# Antibody Fv design against an HPr family phosphocarrier protein

The target is an HPr family phosphocarrier protein from Pelagibaculum spongiae: MNSLTSSISVALCNRKGLHTRAAGKLVAVASQYDSSLKVNFNGRSADGHSIINLLTLGAPVNSVLELVACGDDAEPLLKAIHQLIASGFDEQEETS

The starting Fv, with heavy (HC) and light (LC) chains each numbered sequentially: VH: EVQLVESGGGLVKPGGSLKLSCTASGFTFSTYSMSWVRQTPEKRLEWVAFINKNGTRTYYPDTVKGRFTISRDNAENTLYLQMSSLKSEDTAIYYCARHKRNRMDYWGLGTTLTVSS VL: DIQMTQSPSSLSASLGGRVTITCKASQDINDLLAWYQHKPGKGPRLLIHYASTLEPGIPSRFSGSGSGRDYSFSISNLEPEDVATYYCLQNYKGYSFGAGTKLELK

Co-folded model of the target and the binder:
């Protein structure tokens, strides 16, 4: 079995969910890696390297995303994306 | 302007060895993972080796594991495939291919290996 | 290993016509499926990735669809340059190709 595939599930915790700025940050992190990234939500899928495609998911806060990465650096890619999502896309500091 | 040019194919006897080369141009070779893929006489495509951009990780299918070694020289923009213990079923056209985001987006023209007595 | 069953093995069709090729995976491959065109004396050419996304510069008469285990590839308005062998590739777990479909014009 080829070990180039990894997947995780992660919940959105930022108030606006997977909105334009969050999708932009996700793509920026993903661009540092050379693996494919699929983001699945409610039976819909998006290319994790495409802001526009990610926005079509319409995923609000508390949505559980399945992230599927394939490639040589799939595991570190998923760790980086998990950290970004767990931090709320670094947006929680702007609640005021 | 991406170009991949394979060379080093030829006729070898079973049990023999051969080293293929692939010279890359038109892109920054050292930032891309690479593969070798072969086309058999029956026109089947088979992936045979992968190497990451800095050469620290390699992967092979069981059919060639232990007999084939992929390597790269980033200073010379060259990918290699060392093949040993060759069998008649290794007869194929061998392509090098560039990976981008886990897909082989550019391939060379191929070089032919024939393994025959 | 993931097996890709591609059909048909060969096709004959008229200029201006439409053909459809299918690939079935032995397990769900999460839309990580590509389509390639291969002409003798050339390297394979990537046409479609993620099952349905056209590569830059590929004419829109090429299309792909499907999900899960079942995927389709179509060419409309067939032109003489489309004479080739077509392959699907799963890149979900390793790399497995379909057996290919040889397209000829009548």
């Amino acid at each position: 079995m080829n070990s180039l595939t990894s997947s995780i599930s992660v919940a959105l915790c930022n108030r606006k969910g997977l909105h334009t700025r969050a999708a932009g940050k996700l793509v920026a992190v993903a661009s540092q890696y050379d693996s494919s990234l699929k983001v699945n939500f409610n039976g819909r899928s998006a290319d994790g390297h495409s802001i526009i495609n990610l926005l079509t998911l319409g995923a609000p806060v508390n949505s559980v995303l399945e992230l599927v990465a394939c490639g040589d650096d799939a595991e570190p890619l998923l760790k980086a994306i998990h950290q970004l999502i767990a931090s709320g896309f670094d947006e929680q500091e702007e609640t005021s | 302007e991406v170009q991949l040019v394979e060379s080093g194919g030829g006729l070898v006897k079973p049990g023999g060895s051969l080293k293929l080369s692939c010279t890359a141009s038109g892109f920054t070779f050292s930032t891309y993972s690479m593969s070798w893929v072969r086309q058999t006489p029956e026109k089947r495509l088979e992936w045979v080796a992968f190497i990451n951009k800095n050469g620290t990780r390699t992967y092979y299918p069981d059919t060639v594991k232990g007999r084939f070694t992929i390597s790269r020289d980033n200073a010379e923009n060259t990918l290699y495939l060392q093949m040993s213990s060759l069998k008649s079923e290794d007869t194929a056209i061998y392509y090098c291919a560039r990976h981008k985001r886990n897909r082989m987006d550019y391939w060379g023209l191929g070089t032919t290996l024939t393994v025959s007595s | 290993d993931i097996q890709m069953t591609q059909s048909p093995s060969s096709l004959s069709a008229s200029l201006g016509g439409r053909v459809t090729i299918t690939c079935k995976a032995s397990q769900d491959i999460n839309d990580l499926l590509a389509w390639y065109q291969h002409k003798p004396g050339k390297g394979p050419r990537l046409l479609i990735h993620y099952a349905s996304t056209l590569e830059p510069g590929i004419p829109s008469r090429f299309s792909g669809s499907g999900s899960g285990r079942d995927y389709s590839f179509s060419i409309s308005n067939l032109e003489p340059e489309d004479v080739a062998t077509y392959y699907c590739l799963q890149n979900y777990k390793g790399y497995s190709f379909g057996a290919g479909t040889k397209l000829e014009l009548k």

All structures and binding effects here are a prediction model's best guesses, not measurements.

## Round 1

Leucine in place of HC His99 and threonine in place of HC Asn102, both in CDR-H3, are predicted to diminish binding sharply. Position 99 only grazes target Asp34 either way. Asn102 rests against target Cys70 and Gly71, which threonine merely brushes, so looser packing may contribute.

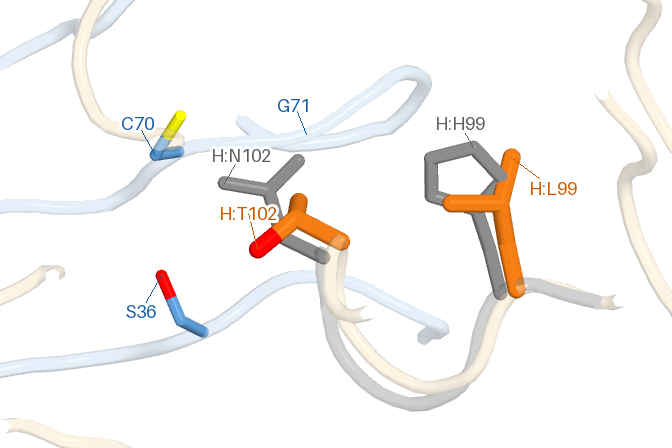
HC Leu99 and Thr102 near target Ser36, Cys70 and Gly71, with old side chains gray, new ones orange and target residues blue. Throughout, dashed lines are the polar contacts of just the one model drawn; a bond that most other predictions lack is treated as absent in the text.

## Round 2

With arginine in place of LC Tyr92 in CDR-L3, the modelled interface deteriorates badly. Tyrosine lies against target Thr5 and Cys70 and makes a backbone hydrogen bond to Thr5, whereas the variant has no reliable pose. This uncharged patch probably suits a ring better than a flexible cation.

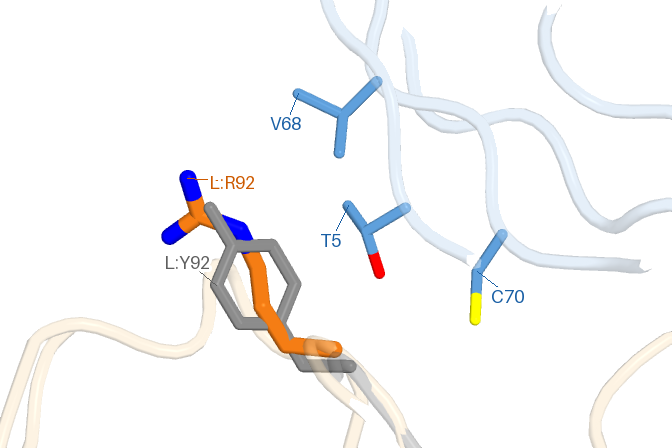
LC Arg92 with target Thr5, Val68 and Cys70.

## Round 3

Glycine in place of HC Asn102, with aspartate in place of LC Asn30 in CDR-L1, underperforms heavily in silico. The model cannot place this variant confidently. Asn30 only skims target Lys38, Asn40 and Val68, so losing the side chain that meets target Cys70 and Gly71 seems the likelier cause.

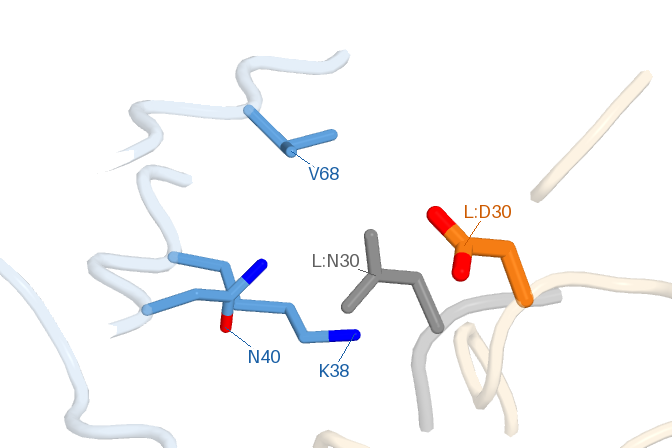
LC Asp30 with target Lys38, Asn40 and Val68.

## Round 4

Leucine in place of LC Tyr50 (CDR-L2) and valine in place of LC Tyr95 (CDR-L3) are expected to reduce affinity greatly. Leucine keeps tyrosine's contact with target Asp47 but loses Ser36, perhaps for want of a broad ring. Val95 gains just a faint touch on target Met1, and elsewhere HC Tyr59 loses its hydrogen bond to target Asp72.

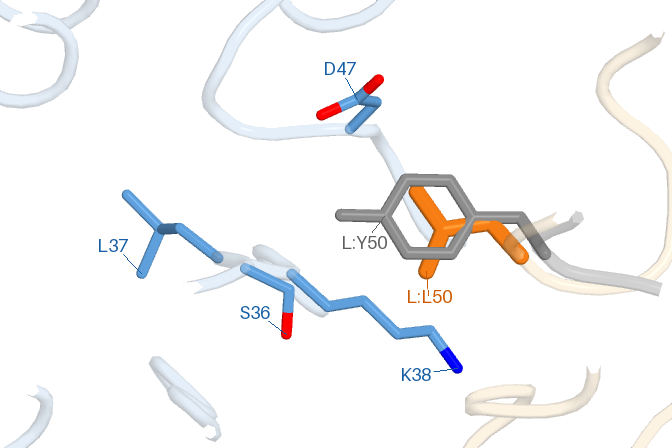
LC Leu50 with target Ser36, Leu37, Lys38 and Asp47.

## Round 5

Two CDR-H2 swaps, leucine in place of HC Arg57 and serine in place of HC Tyr59, make the modelled interface deteriorate severely. In the parent, arginine forms a salt bridge with target Asp72, while tyrosine hydrogen-bonds to it and covers target Leu4. No dependable pose remains, plausibly because the carboxylate loses two partners at once.

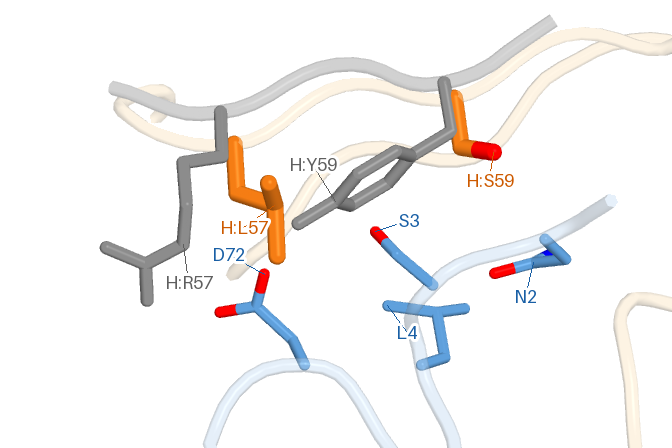
HC Leu57 and Ser59, laid onto the parent's pose, with target Asn2, Ser3, Leu4 and Asp72.

## Round 6

Histidine in place of HC Arg57, with phenylalanine in place of LC Tyr50, is predicted to boost binding. Histidine trades the salt bridge to target Asp72 for a hydrogen bond, so a full charge appears unnecessary. Lacking the hydroxyl, the LC ring shifts from target Ser36 to Lys38 and Ala46 while keeping Asp47. HC Asn102 also gains hydrogen bonds to the backbone of target Asp34 and Cys70. The swaps share the credit, and both enter the parent.

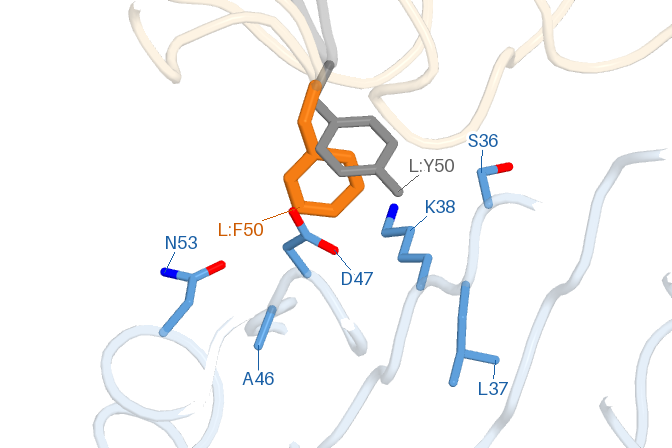
LC Phe50 with target Ser36, Lys38, Ala46 and Asp47.

## Round 7

Lysine in place of HC Tyr59 and arginine in place of LC Tyr95 are expected to reduce affinity steeply. Tyr59 spans target Met1, Leu4 and Asp72, while Tyr95 has no consistent contact. The variant's pose is uncertain, but lysine could plausibly match the acid's charge without replacing the ring's packing.

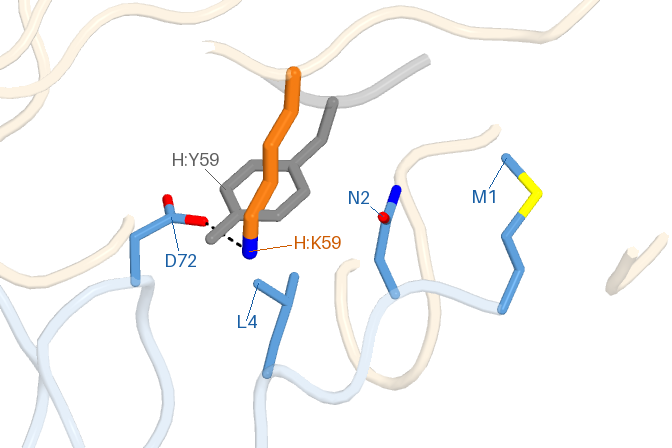
HC Lys59 with target Met1, Asn2, Leu4 and Asp72.

## Round 8

Threonine in place of LC Asp31 in CDR-L1 performs about the same in silico, so the parent stays. A salt bridge to target Lys38 and a hydrogen bond to Ser45 give way to a hydrogen bond with Lys38. A neutral polar partner apparently suffices for this lysine.

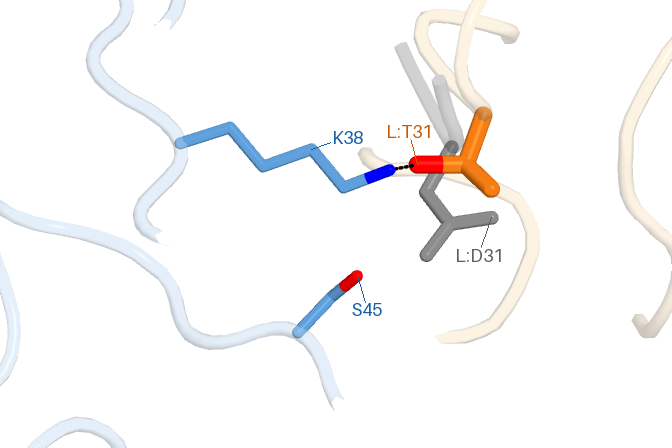
LC Thr31 with target Lys38 and Ser45.

## Round 9

Asparagine in place of HC Arg101 in CDR-H3 leaves predicted binding essentially unchanged and is not kept. Both residues lean on target His49 and make a backbone hydrogen bond to Asp34. Asparagine loses a hydrogen bond to His49 but adds a main-chain one with target Ser36, suggesting that backbone pairing matters more than charge here.

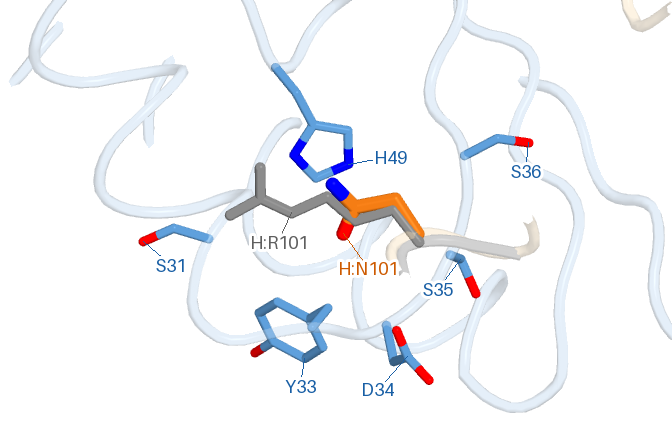
HC Asn101 with target Asp34, Ser35, Ser36 and His49.

## Round 10

Histidine in place of HC Asn102, with tyrosine in place of LC Phe50, underperforms the parent in silico. Histidine still meets target Cys70 and Gly71 but lacks asparagine's hydrogen bonds to the Asp34 and Cys70 backbone. Tyrosine slides back from target Lys38 and Ala46 to Ser36. Either change could be responsible.

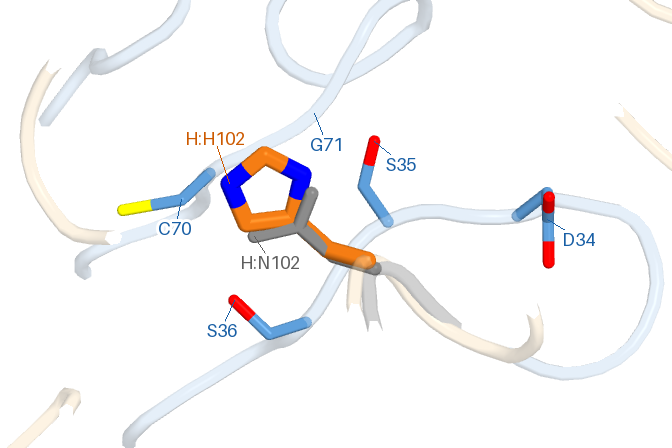
HC His102 with target Asp34, Ser36, Cys70 and Gly71.

## Round 11

With methionine in place of HC Phe50 in CDR-H2, the modelled interface improves, giving a new parent. Phenylalanine presses on target Asp72, whereas methionine only brushes it and Leu4. A flexible chain may crowd the carboxylate less, but the contacts do not explain the gain: HC Asn102 even loses the hydrogen bonds acquired in round 6.

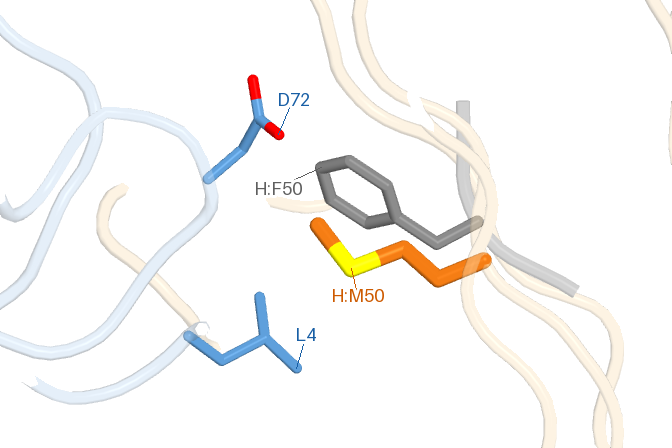
HC Met50 with target Leu4 and Asp72.

## Round 12

Aspartate in place of LC Asn30 and valine in place of LC Gly94 (CDR-L3) are predicted to diminish binding. Aspartate adds a salt bridge to target Lys38, and valine turns a light touch on target Leu4 into packing. These extra contacts leave the decline unexplained, though the loop may need glycine's flexibility.

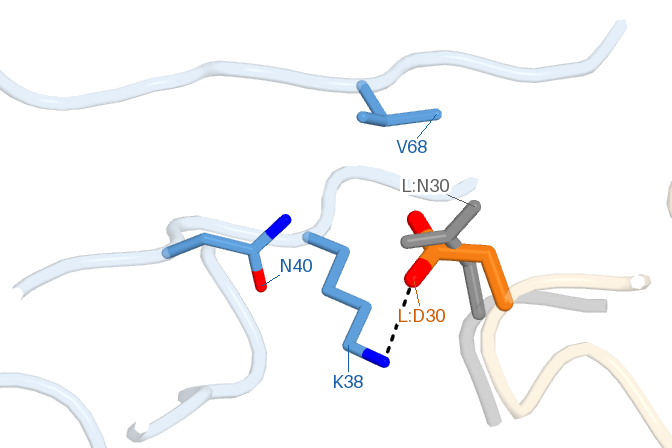
LC Asp30 with target Lys38, Asn40 and Val68.

## Round 13

Arginine in place of HC Tyr59, with lysine in place of LC Ser52 in CDR-L2, underperforms by a wide margin in silico. Position 52 makes no lasting target contact either way. Arginine reaches target Leu4 and forms a salt bridge with Asp72 but lacks tyrosine's packing on that aspartate, which may matter more.

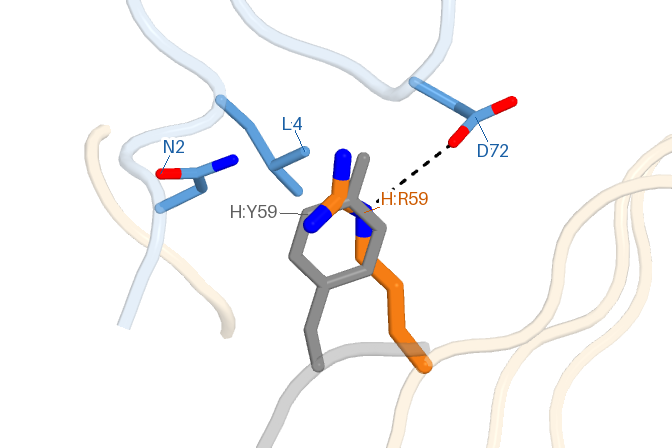
HC Arg59 with target Asn2, Leu4 and Asp72.

## Round 14

Phenylalanine in place of HC Met50 and arginine in place of HC Tyr59 are expected to reduce affinity drastically. Phenylalanine again presses on target Asp72, and arginine again offers a salt bridge instead of a ring. Undoing round 11 probably explains only part of so large a drop, which again implicates Arg59.

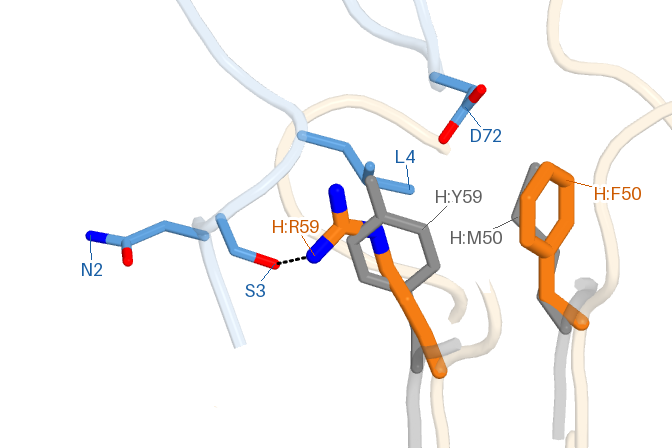
HC Phe50 and Arg59 with target Asn2, Ser3, Leu4 and Asp72.

## Round 15

Given serine in place of LC Asn91 and lysine in place of LC Gly94, both in CDR-L3, the modelled interface deteriorates. Before and after, these positions only skim the target, around Cys70 and Leu4. The harm may be indirect, as HC Arg101 loses its backbone hydrogen bond to target Asp34 and HC Asn102 leaves target Gly71.

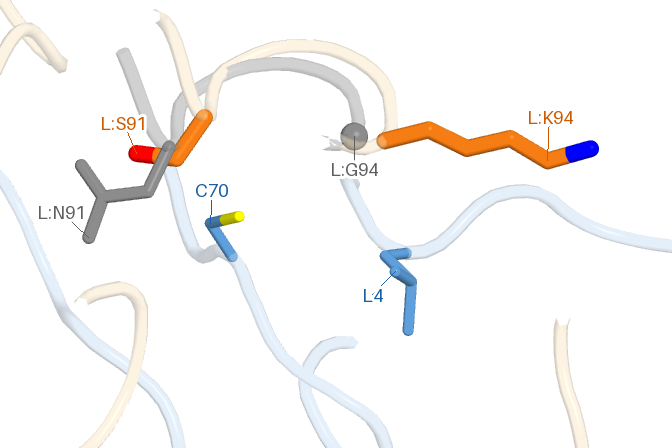
LC Ser91 and Lys94 with target Leu4 and Cys70.

## Round 16

Histidine in place of HC Arg101, with tyrosine in place of LC Phe50, is predicted to diminish binding strongly. Histidine preserves contact with target Asp34 and His49. Tyrosine hydrogen-bonds to the target Leu37 backbone but again abandons Lys38 and Ala46. That echoes round 10, though it hardly explains the size of the loss.

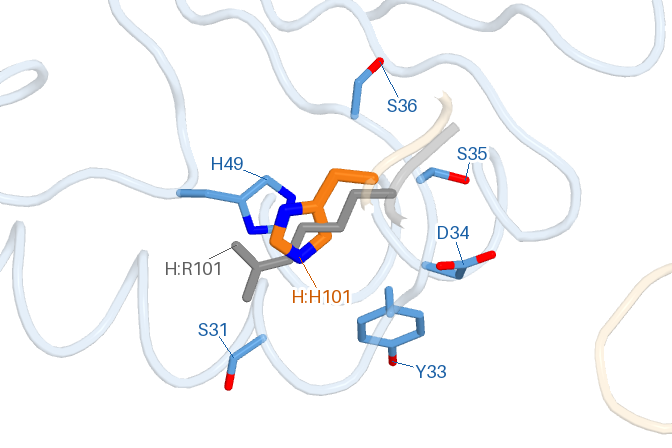
HC His101 with target Asp34, Ser35, Ser36 and His49.

## Round 17

Arginine in place of HC Lys100 (CDR-H3) and phenylalanine in place of LC Leu32 (CDR-L1) are expected to enhance affinity, and both are kept. Position 100 still only grazes target Asp34. Where leucine brushed target Ser36 and Cys70, phenylalanine settles against both, plus Lys38 and Val68. Covering this strand surface is the likelier source of the gain, although neither swap is tested alone.

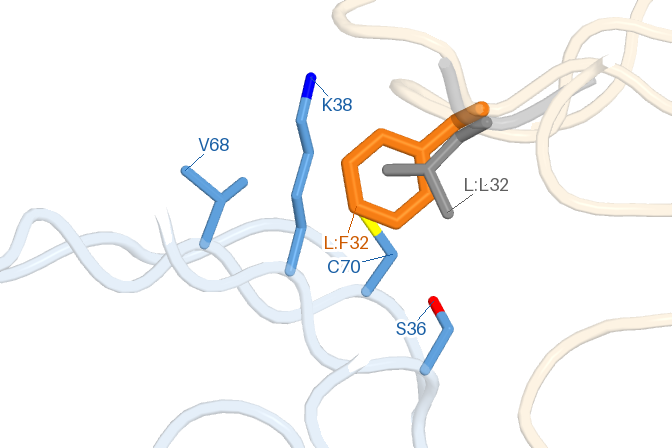
LC Phe32 with target Ser36, Lys38, Val68 and Cys70.

## The best design and what the target wants

The round 17 design is best overall and far outperforms the start in silico, with a confidently modelled interface. It carries HC Met50, His57 and Arg100, and LC Phe32 and Phe50.

Its sequence: VH: EVQLVESGGGLVKPGGSLKLSCTASGFTFSTYSMSWVRQTPEKRLEWVAMINKNGTHTYYPDTVKGRFTISRDNAENTLYLQMSSLKSEDTAIYYCARHRRNRMDYWGLGTTLTVSS VL: DIQMTQSPSSLSASLGGRVTITCKASQDINDFLAWYQHKPGKGPRLLIHFASTLEPGIPSRFSGSGSGRDYSFSISNLEPEDVATYYCLQNYKGYSFGAGTKLELK

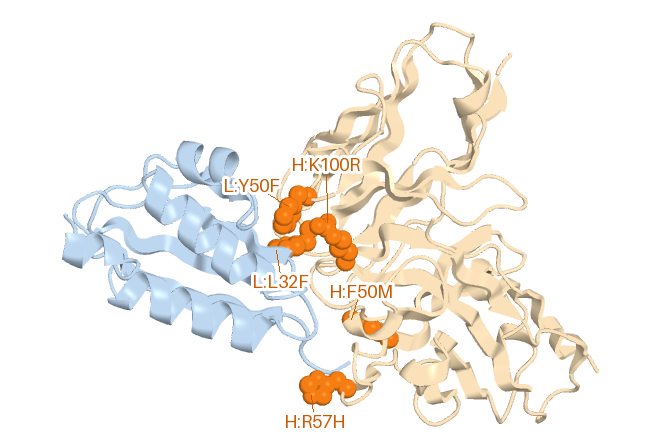
The final complex, with the target pale blue, the binder pale orange and side chains that differ from the start as orange spheres.

Around target Asp72, the predictions favor hydrogen-bond donors at HC Asn52, His57 and Tyr59, with methionine rather than phenylalanine at HC 50. Tyr59 also covers target Leu4, and every variant replacing it fares far worse, though always alongside another swap.

On the target's strands they favor aromatic rings: LC Tyr92 on Thr5, LC Phe32 across Ser36, Lys38, Val68 and Cys70, and LC Phe50 by Asp47. HC Asn102 appears best left against target Cys70 and Gly71. LC 31 accepts aspartate or threonine facing target Lys38, and HC 101 accepts arginine or asparagine beside target Asp34 and His49.

The predictions argue against trading interface tyrosines for cations, replacing LC Gly94, or adding a salt bridge merely because an opposite charge is nearby.